# Nanobody substitutions against a DUF6894 protein

The target is a DUF6894 domain-containing protein from Methylobacteriaceae.

Target sequence: MPRFYFDVHDGVDICDEVGRELPDRAAVREEALGVAIKLLAAEAAEAKEMTLILTVRDQSGATPLKIRLVSQIEEG

Starting nanobody and initial reference, numbered sequentially: QLQLVESGGGLVQAGGSMRLSCAASRNTYDARVGWHRQAPGKQRELVAKIYGDSTHEADSVKGRFTISRDNTKNTVYLQMNSLKVEDTAVYYCAALELPRAEKYWGQGTQVTVSS

The predicted pose of the binder on its target:
Amino acid sequence: MPRFYFDVHDGVDICDEVGRELPDRAAVREEALGVAIKLLAAEAAEAKEMTLILTVRDQSGATPLKIRLVSQIEEG
Amino acid sequence: QLQLVESGGGLVQAGGSMRLSCAASRNTYDARVGWHRQAPGKQRELVAKIYGDSTHEADSVKGRFTISRDNTKNTVYLQMNSLKVEDTAVYYCAALELPRAEKYWGQGTQVTVSS
């Protein structure tokens, strides 16, 4: 089963050195999006703006998927 | 279970410096550790975070605050320089353990900046 690595940048660089085995690109997309949303949710309410970039890396070093989430809070 | 204990807060004059410590009950190198603050009547805000050796400080404190770590003591620091009255707040240490995103909070330490 192929192994994929989820590298994250949200102001700090989080390098995934463990990875996870996922059967296909649909599973990769679902898992990557779920992780990105959970990480954004952990912090988004405490900043006016937050950008989280999750980059999926495969065993060859290619990056078949990149997710960018943005939270922006405007107060009146 | 991860316990976090903040220390180093107190009274300081504007323009002064102070270093906060966040002592953890176990190694947090593979966790995202952050310093947060909450002033009276305001929402809590993140001021700095560290994962491994990668660091980020919020724009409101960039150039004045620096986050760092000493892994031999399981401690994360916040060095605060050029302090302003508006930096007055309770400062909290928090850790986010991956991949499950479990979040742990300290009890907070008061920082009061007088003019």

All complexes here are modelled, and the binding outcomes are predictions drawn from them, not measurements.

## Tyrosine 51 to glutamate, arginine 100 to lysine

With the reference as the baseline, this mutant sharply lowers predicted affinity. In the reference, CDR2 Tyr51 rests on target Val12 and Ile14, and the backbone of CDR3 Arg100 hydrogen-bonds to target Lys38. The mutant cannot be placed reliably. A carboxylate probably suits that hydrophobic patch poorly, though either substitution could contribute.

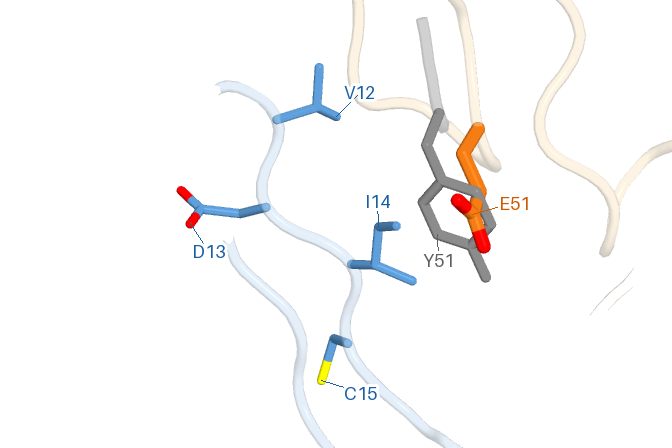
Tyrosine 51 (gray) to glutamate (orange), with target Val12, Asp13 and Ile14 in blue. Here and below, any dashes link polar atoms that lie close in one sampled model; the description keeps to bonds found in a majority of the models.

## Lysine 49 to histidine, tyrosine 51 to isoleucine

Predicted binding trails that of the reference by a wide margin, and no dependable complex emerges. Both original CDR2 residues engage the target: Lys49 forms salt bridges with target Asp10 and Glu43, while Tyr51 covers target Val12 and Ile14. The pairing leaves their effects unresolved.

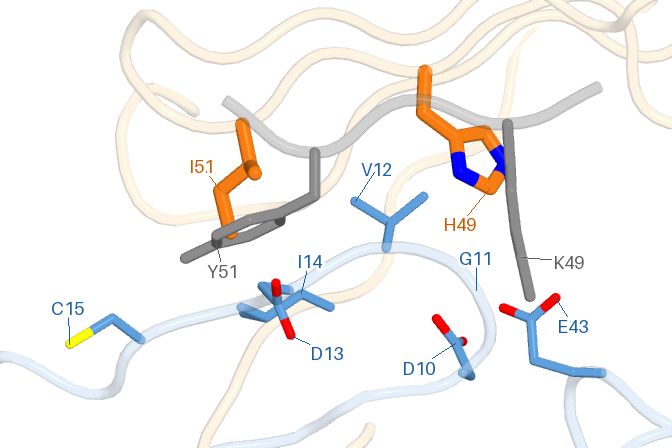
Lysine 49 to histidine and tyrosine 51 to isoleucine, with target Asp10, Val12, Ile14 and Glu43.

## Lysine 49 to histidine

This substitution is worth a look because, alone, it severely impairs predicted binding and leaves the nanobody's placement uncertain. Besides its salt bridges, binder Lys49 hydrogen-bonds to the backbone of target Asp10. Histidine, shorter and mostly neutral, presumably lacks the reach and charge this acidic site calls for.

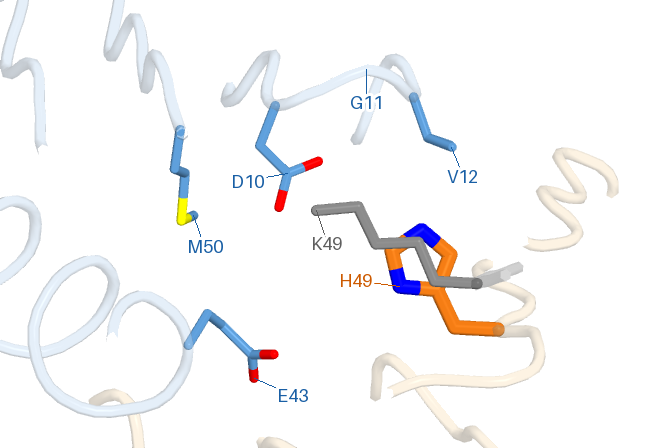
Lysine 49 to histidine, with target Asp10 and Glu43.

## Arginine 32 to tyrosine, histidine 56 to leucine

After these substitutions, the binder is predicted to hold the target more loosely than the reference does. Tyrosine cannot reproduce the salt bridges from CDR1 Arg32 to target Asp10 and Glu43, and leucine removes the CDR2 ring lying on target Gly11. With no trustworthy model of the mutant complex, the cause stays open.

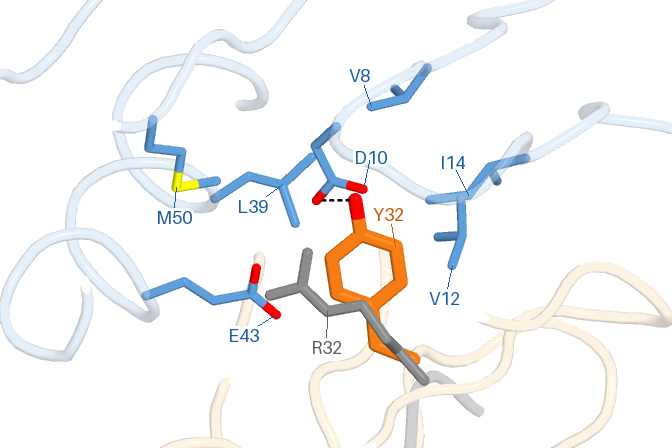
Arginine 32 to tyrosine, with target Asp10, Val12 and Glu43.

## Serine 54 to asparagine, leucine 98 to valine

Relative to the reference, this pair keeps predicted affinity near baseline. In CDR2, Asn54 still meets target Val12 but gives up serine's packing and hydrogen bond with target Asp13. In CDR3, Val98 preserves leucine's hydrophobic contacts with target Ile14 and Leu39. Gains and losses elsewhere may balance out, and neither substitution is kept.

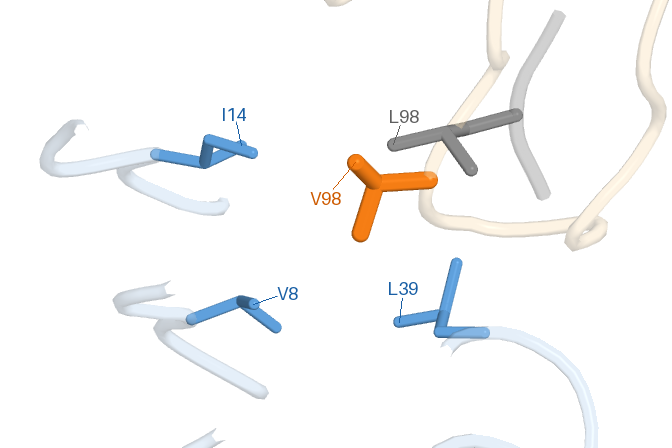
Leucine 98 to valine, with target Ile14 and Leu39.

## Histidine 56 to tyrosine, proline 99 to glutamine

Predicted binding surpasses that of the reference. Binder Tyr56 lies on target Gly11 as histidine did, and its larger ring may better cover the backbone that glycine leaves exposed. CDR3 Gln99 grazes target Asp16, Val18 and Arg20, where proline had no lasting contact. Either could be responsible, and both enter the new reference.

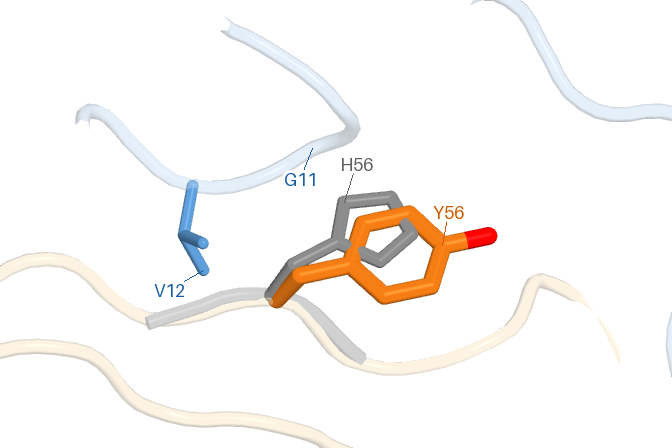
Histidine 56 to tyrosine, with target Gly11 and Val12.

## Arginine 32 to threonine, glutamine 99 to arginine

This pair merits attention because it greatly improves predicted binding. Binder Thr32 gives up arginine's salt bridges to target Asp10 and Glu43 and only brushes target Val12 and Ile14, while binder Arg99 sits near the like charge of target Arg20. Binder Lys103 gains a salt bridge to target Glu43 as binder Lys49 loses its own. These contacts do not explain the gain. The mutant becomes the reference.

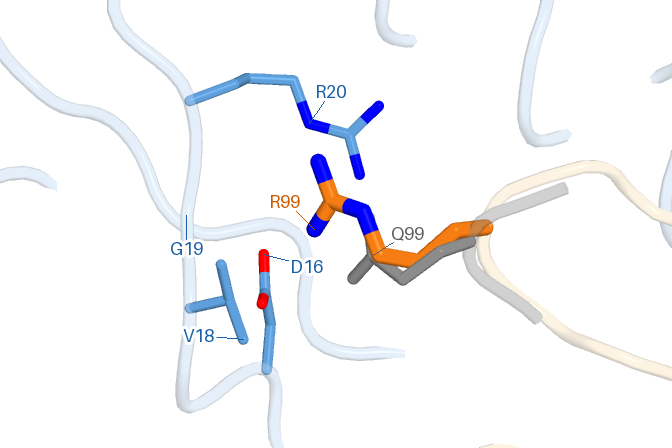
Glutamine 99 to arginine, with target Asp16, Val18 and Arg20.

## Tyrosine 51 to methionine

Against the reference, this substitution steeply lowers computed affinity. Binder Met51 still lies against target Val12 and Ile14, so the partners are unchanged. Hydrophobicity alone seems insufficient: a flat, rigid ring may cover this loop in a way that a flexible chain cannot.

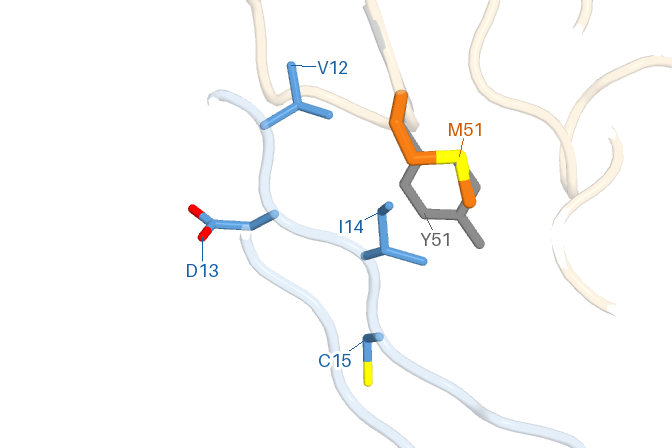
Tyrosine 51 to methionine, with target Val12 and Ile14.

## Threonine 32 to serine, lysine 103 to threonine

Modelled binding falls far behind that of the reference. Binder position 32 makes only marginal contact either way. In CDR3, Lys103 hydrogen-bonds to the backbone of target Ala42 and pairs with target Glu43, whereas Thr103 scarcely reaches that helix. Lost reach is the likelier cause, although it is not isolated here.

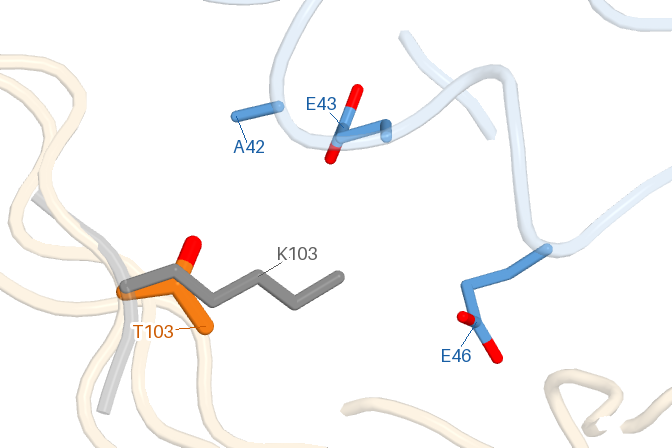
Lysine 103 to threonine, with target Ala42, Glu43 and Glu46.

## Threonine 32 to arginine, valine 33 to methionine

This CDR1 pair is of interest because it impairs predicted binding. Binder Arg32 regains its salt bridges to target Asp10 and Glu43, but binder Lys49 and Tyr51 both slip off target Val12. Neither valine nor methionine at position 33 contacts the target consistently, so any effect there is probably indirect. Added salt bridges do not guarantee a better prediction.

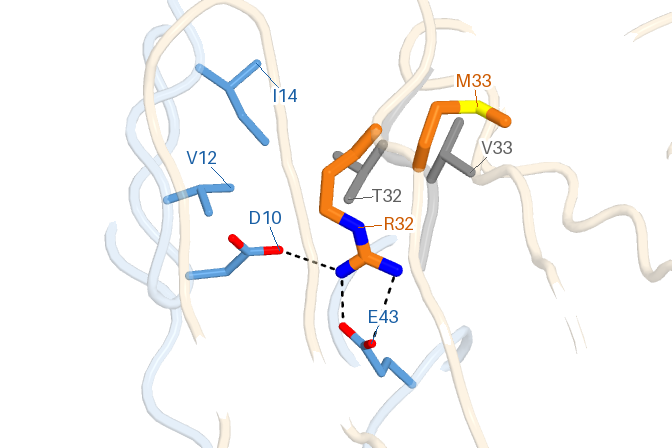
Threonine 32 to arginine and valine 33 to methionine, with target Asp10, Val12 and Glu43.

## Tyrosine 51 to glutamate

After this substitution alone, the binder is expected to grip far more loosely than the reference, and it has no reliable bound arrangement. Glutamate removes the ring covering target Val12 and Ile14 and brings negative charge to an already acidic loop. Both effects plausibly hurt.

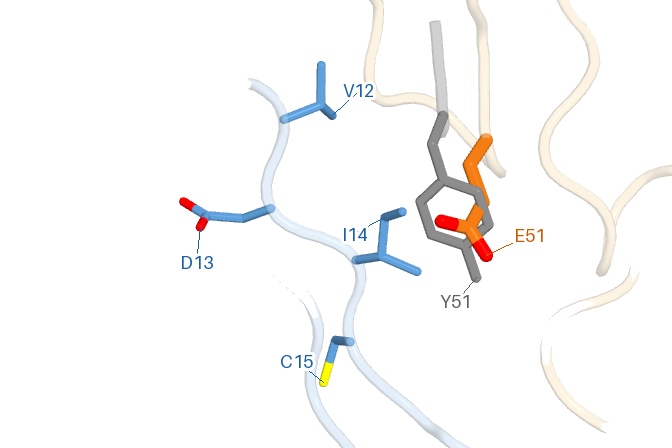
Tyrosine 51 to glutamate, with target Val12, Asp13 and Ile14.

## Lysine 103 to tryptophan

With the reference as the baseline, this substitution raises predicted affinity. Binder Trp103 keeps the hydrogen bond to the backbone of target Ala42 and trades the salt bridge with target Glu43 for packing against target Ala42 and Glu46. The indole offers both a hydrogen-bond donor and a broad face, which apparently outweigh the lost charge. This mutant is the new reference.

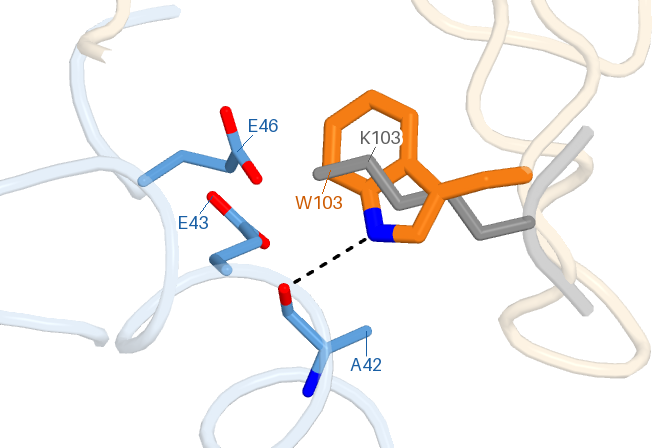
Lysine 103 to tryptophan, with target Ala42, Glu43 and Glu46.

## Tryptophan 103 to serine

Predicted binding lags far behind that of the reference. Binder Ser103 only skims target Ala42, losing tryptophan's hydrogen bond and packing, and framework Trp105 loses contact with target Glu46. Like threonine, serine can donate a hydrogen bond but seems too short to deliver it.

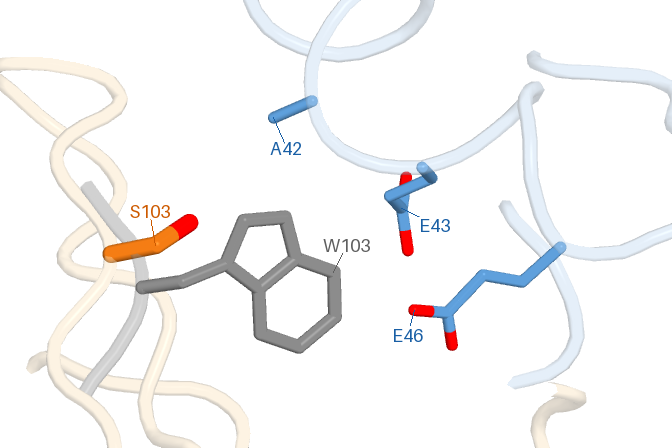
Tryptophan 103 to serine, with target Ala42, Glu43 and Glu46.

## Arginine 100 to tryptophan, alanine 101 to glycine

This CDR3 pair deserves a look because it badly impairs computed binding. Binder Trp100 gains a backbone hydrogen bond to target Lys38, which arginine hardly contacts. Binder Gly101, however, lacks the methyl group that alanine sets against target Lys38 and Leu39. Lost packing and a floppier loop could explain the drop, as could the bulky tryptophan.

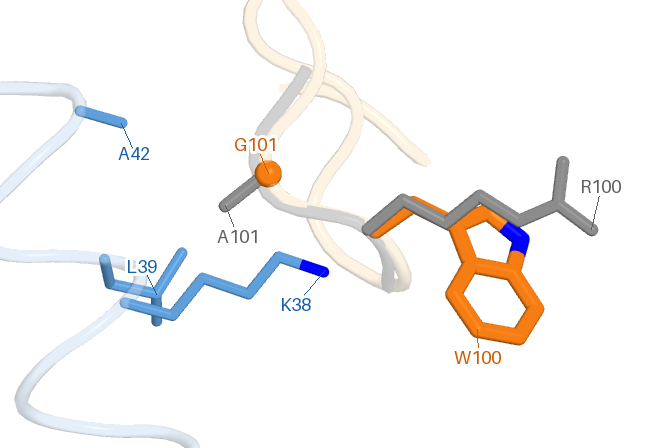
Arginine 100 to tryptophan and alanine 101 to glycine, with target Lys38, Leu39 and Ala42.

## Leucine 98 to phenylalanine

After this substitution, the binder is predicted to hold on about as tightly as the reference. Binder Phe98 meets target Ile14 just as leucine does, and a new salt bridge from binder Arg99 to target Asp16 brings no evident benefit. The position appears to tolerate hydrophobic side chains of several sizes. Leucine stays.

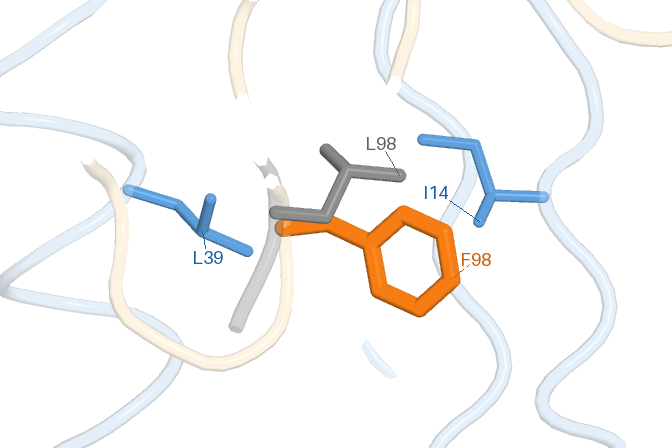
Leucine 98 to phenylalanine, with target Ile14 and Leu39.

## Isoleucine 50 to asparagine, leucine 98 to phenylalanine

Compared with the reference, this pair lowers predicted affinity. Binder Phe98 again rests on target Ile14 and is neutral alone, which points to Asn50. That CDR2 position only grazes target Val12 before and after, so the contacts offer no explanation. A polar residue may unsettle the nanobody's own packing there.

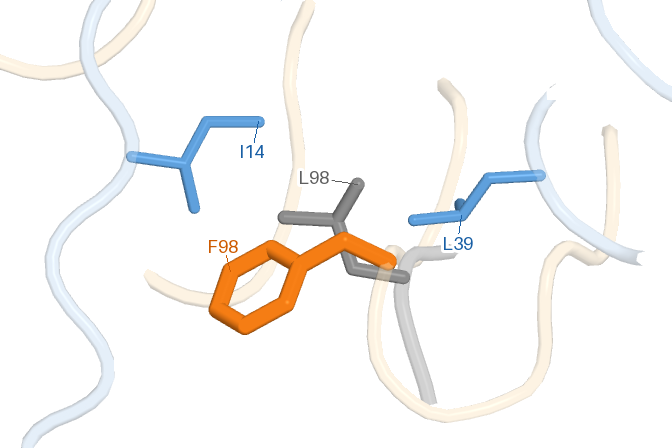
Leucine 98 to phenylalanine, beside target Ile14 and Leu39.

## Threonine 32 to arginine, arginine 100 to glycine

Computed binding falls far short of the reference's. Binder Arg32 again pairs with target Asp10 and Glu43, while binder Gly100 loses arginine's faint contact with target Lys38. Binder Ala101 and Trp105 also leave target Leu39 and Glu46, respectively. Glycine may loosen CDR3, but the two effects cannot be separated.

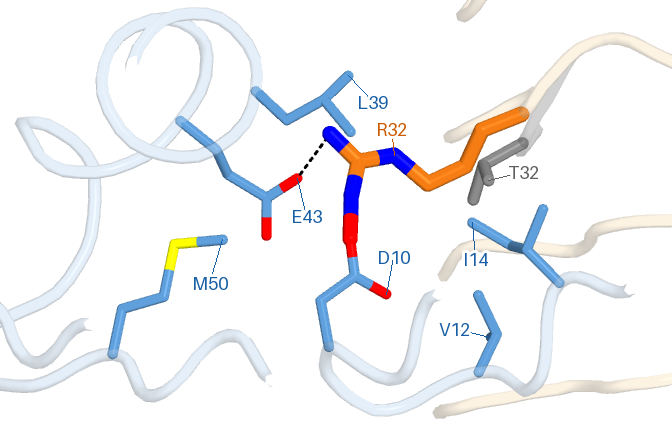
Threonine 32 to arginine, with target Asp10, Val12 and Glu43.

## Threonine 32 to arginine, tryptophan 103 to serine

This mutant is worth noting because it strongly impairs predicted binding. Binder Ser103 keeps none of tryptophan's hold on target Ala42 and Glu46. Serine alone already causes a large drop, and the salt bridges from binder Arg32 to target Asp10 and Glu43 do not rescue it.

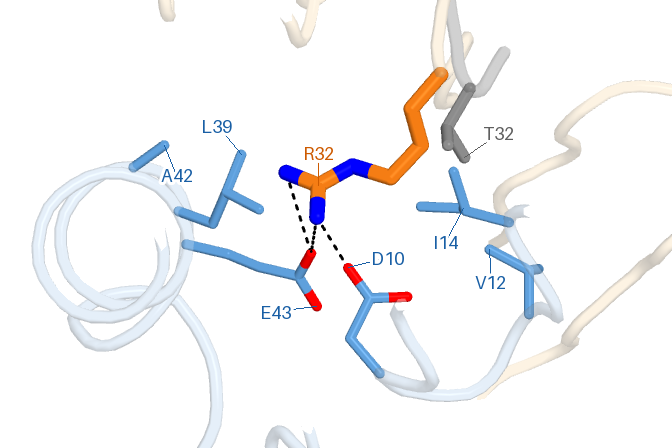
Threonine 32 to arginine, with target Asp10, Val12, Ala42 and Glu43.

## Serine 54 to arginine, leucine 96 to valine

After these substitutions, the modelled grip is much looser than the reference's. Binder Arg54 retains the hydrogen bond to the backbone of target Asp13 but leaves target Val12. CDR3 Val96 loses leucine's packing on target Glu43. Hydrogen bonds from binder Leu46 to target Glu46 and from binder Trp103 to target Ala42 also disappear, suggesting that one or both substitutions shift the nanobody on the helix.

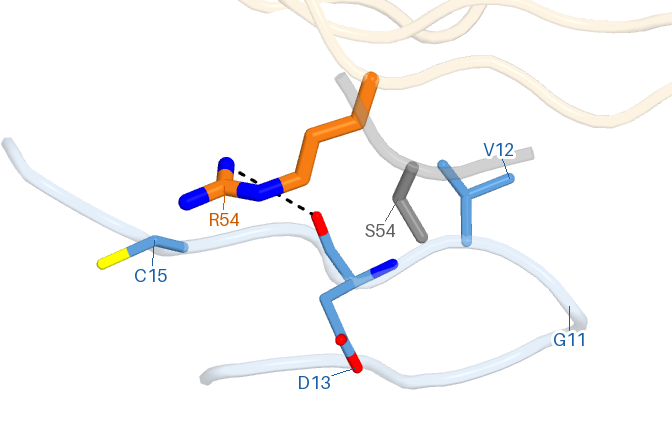
Serine 54 to arginine, with target Val12 and Asp13.

## The final design and what the target favors

The best design is the lysine 103 to tryptophan mutant, which also carries arginine 32 to threonine, histidine 56 to tyrosine and proline 99 to arginine, by way of glutamine. Its predicted binding is far better than that of the start.

Final sequence: QLQLVESGGGLVQAGGSMRLSCAASRNTYDATVGWHRQAPGKQRELVAKIYGDSTYEADSVKGRFTISRDNTKNTVYLQMNSLKVEDTAVYYCAALELRRAEWYWGQGTQVTVSS

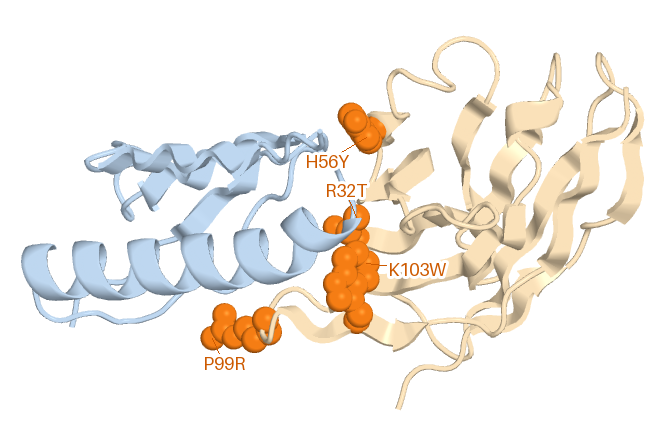
The final complex, with the target pale blue, the binder pale orange and side chains that differ from the start as orange spheres.

Along the target's loop, the predictions favor a long cation at binder position 49, where lysine links target Asp10 to Glu43 in the helix. They favor tyrosine at binder position 51, over target Val12 and Ile14. Binder Ser54 and Tyr56 accompany these at target Asp13 and Gly11, though neither is tested alone. At binder position 98, leucine and phenylalanine serve about equally against target Ile14.

Along the helix, they favor a large hydrogen-bond donor at binder position 103, with tryptophan ahead of lysine. Binder Leu96 and Ala101 add nonpolar packing, while framework His36, Arg44, Leu46 and Trp105 gather around target Glu46.

The predictions disfavor histidine at binder position 49, glutamate or methionine at 51, short side chains at 103 and probably asparagine at 50. Glycine at 100 or 101 and a return to arginine at 32 also warrant caution, although that evidence comes only from paired substitutions.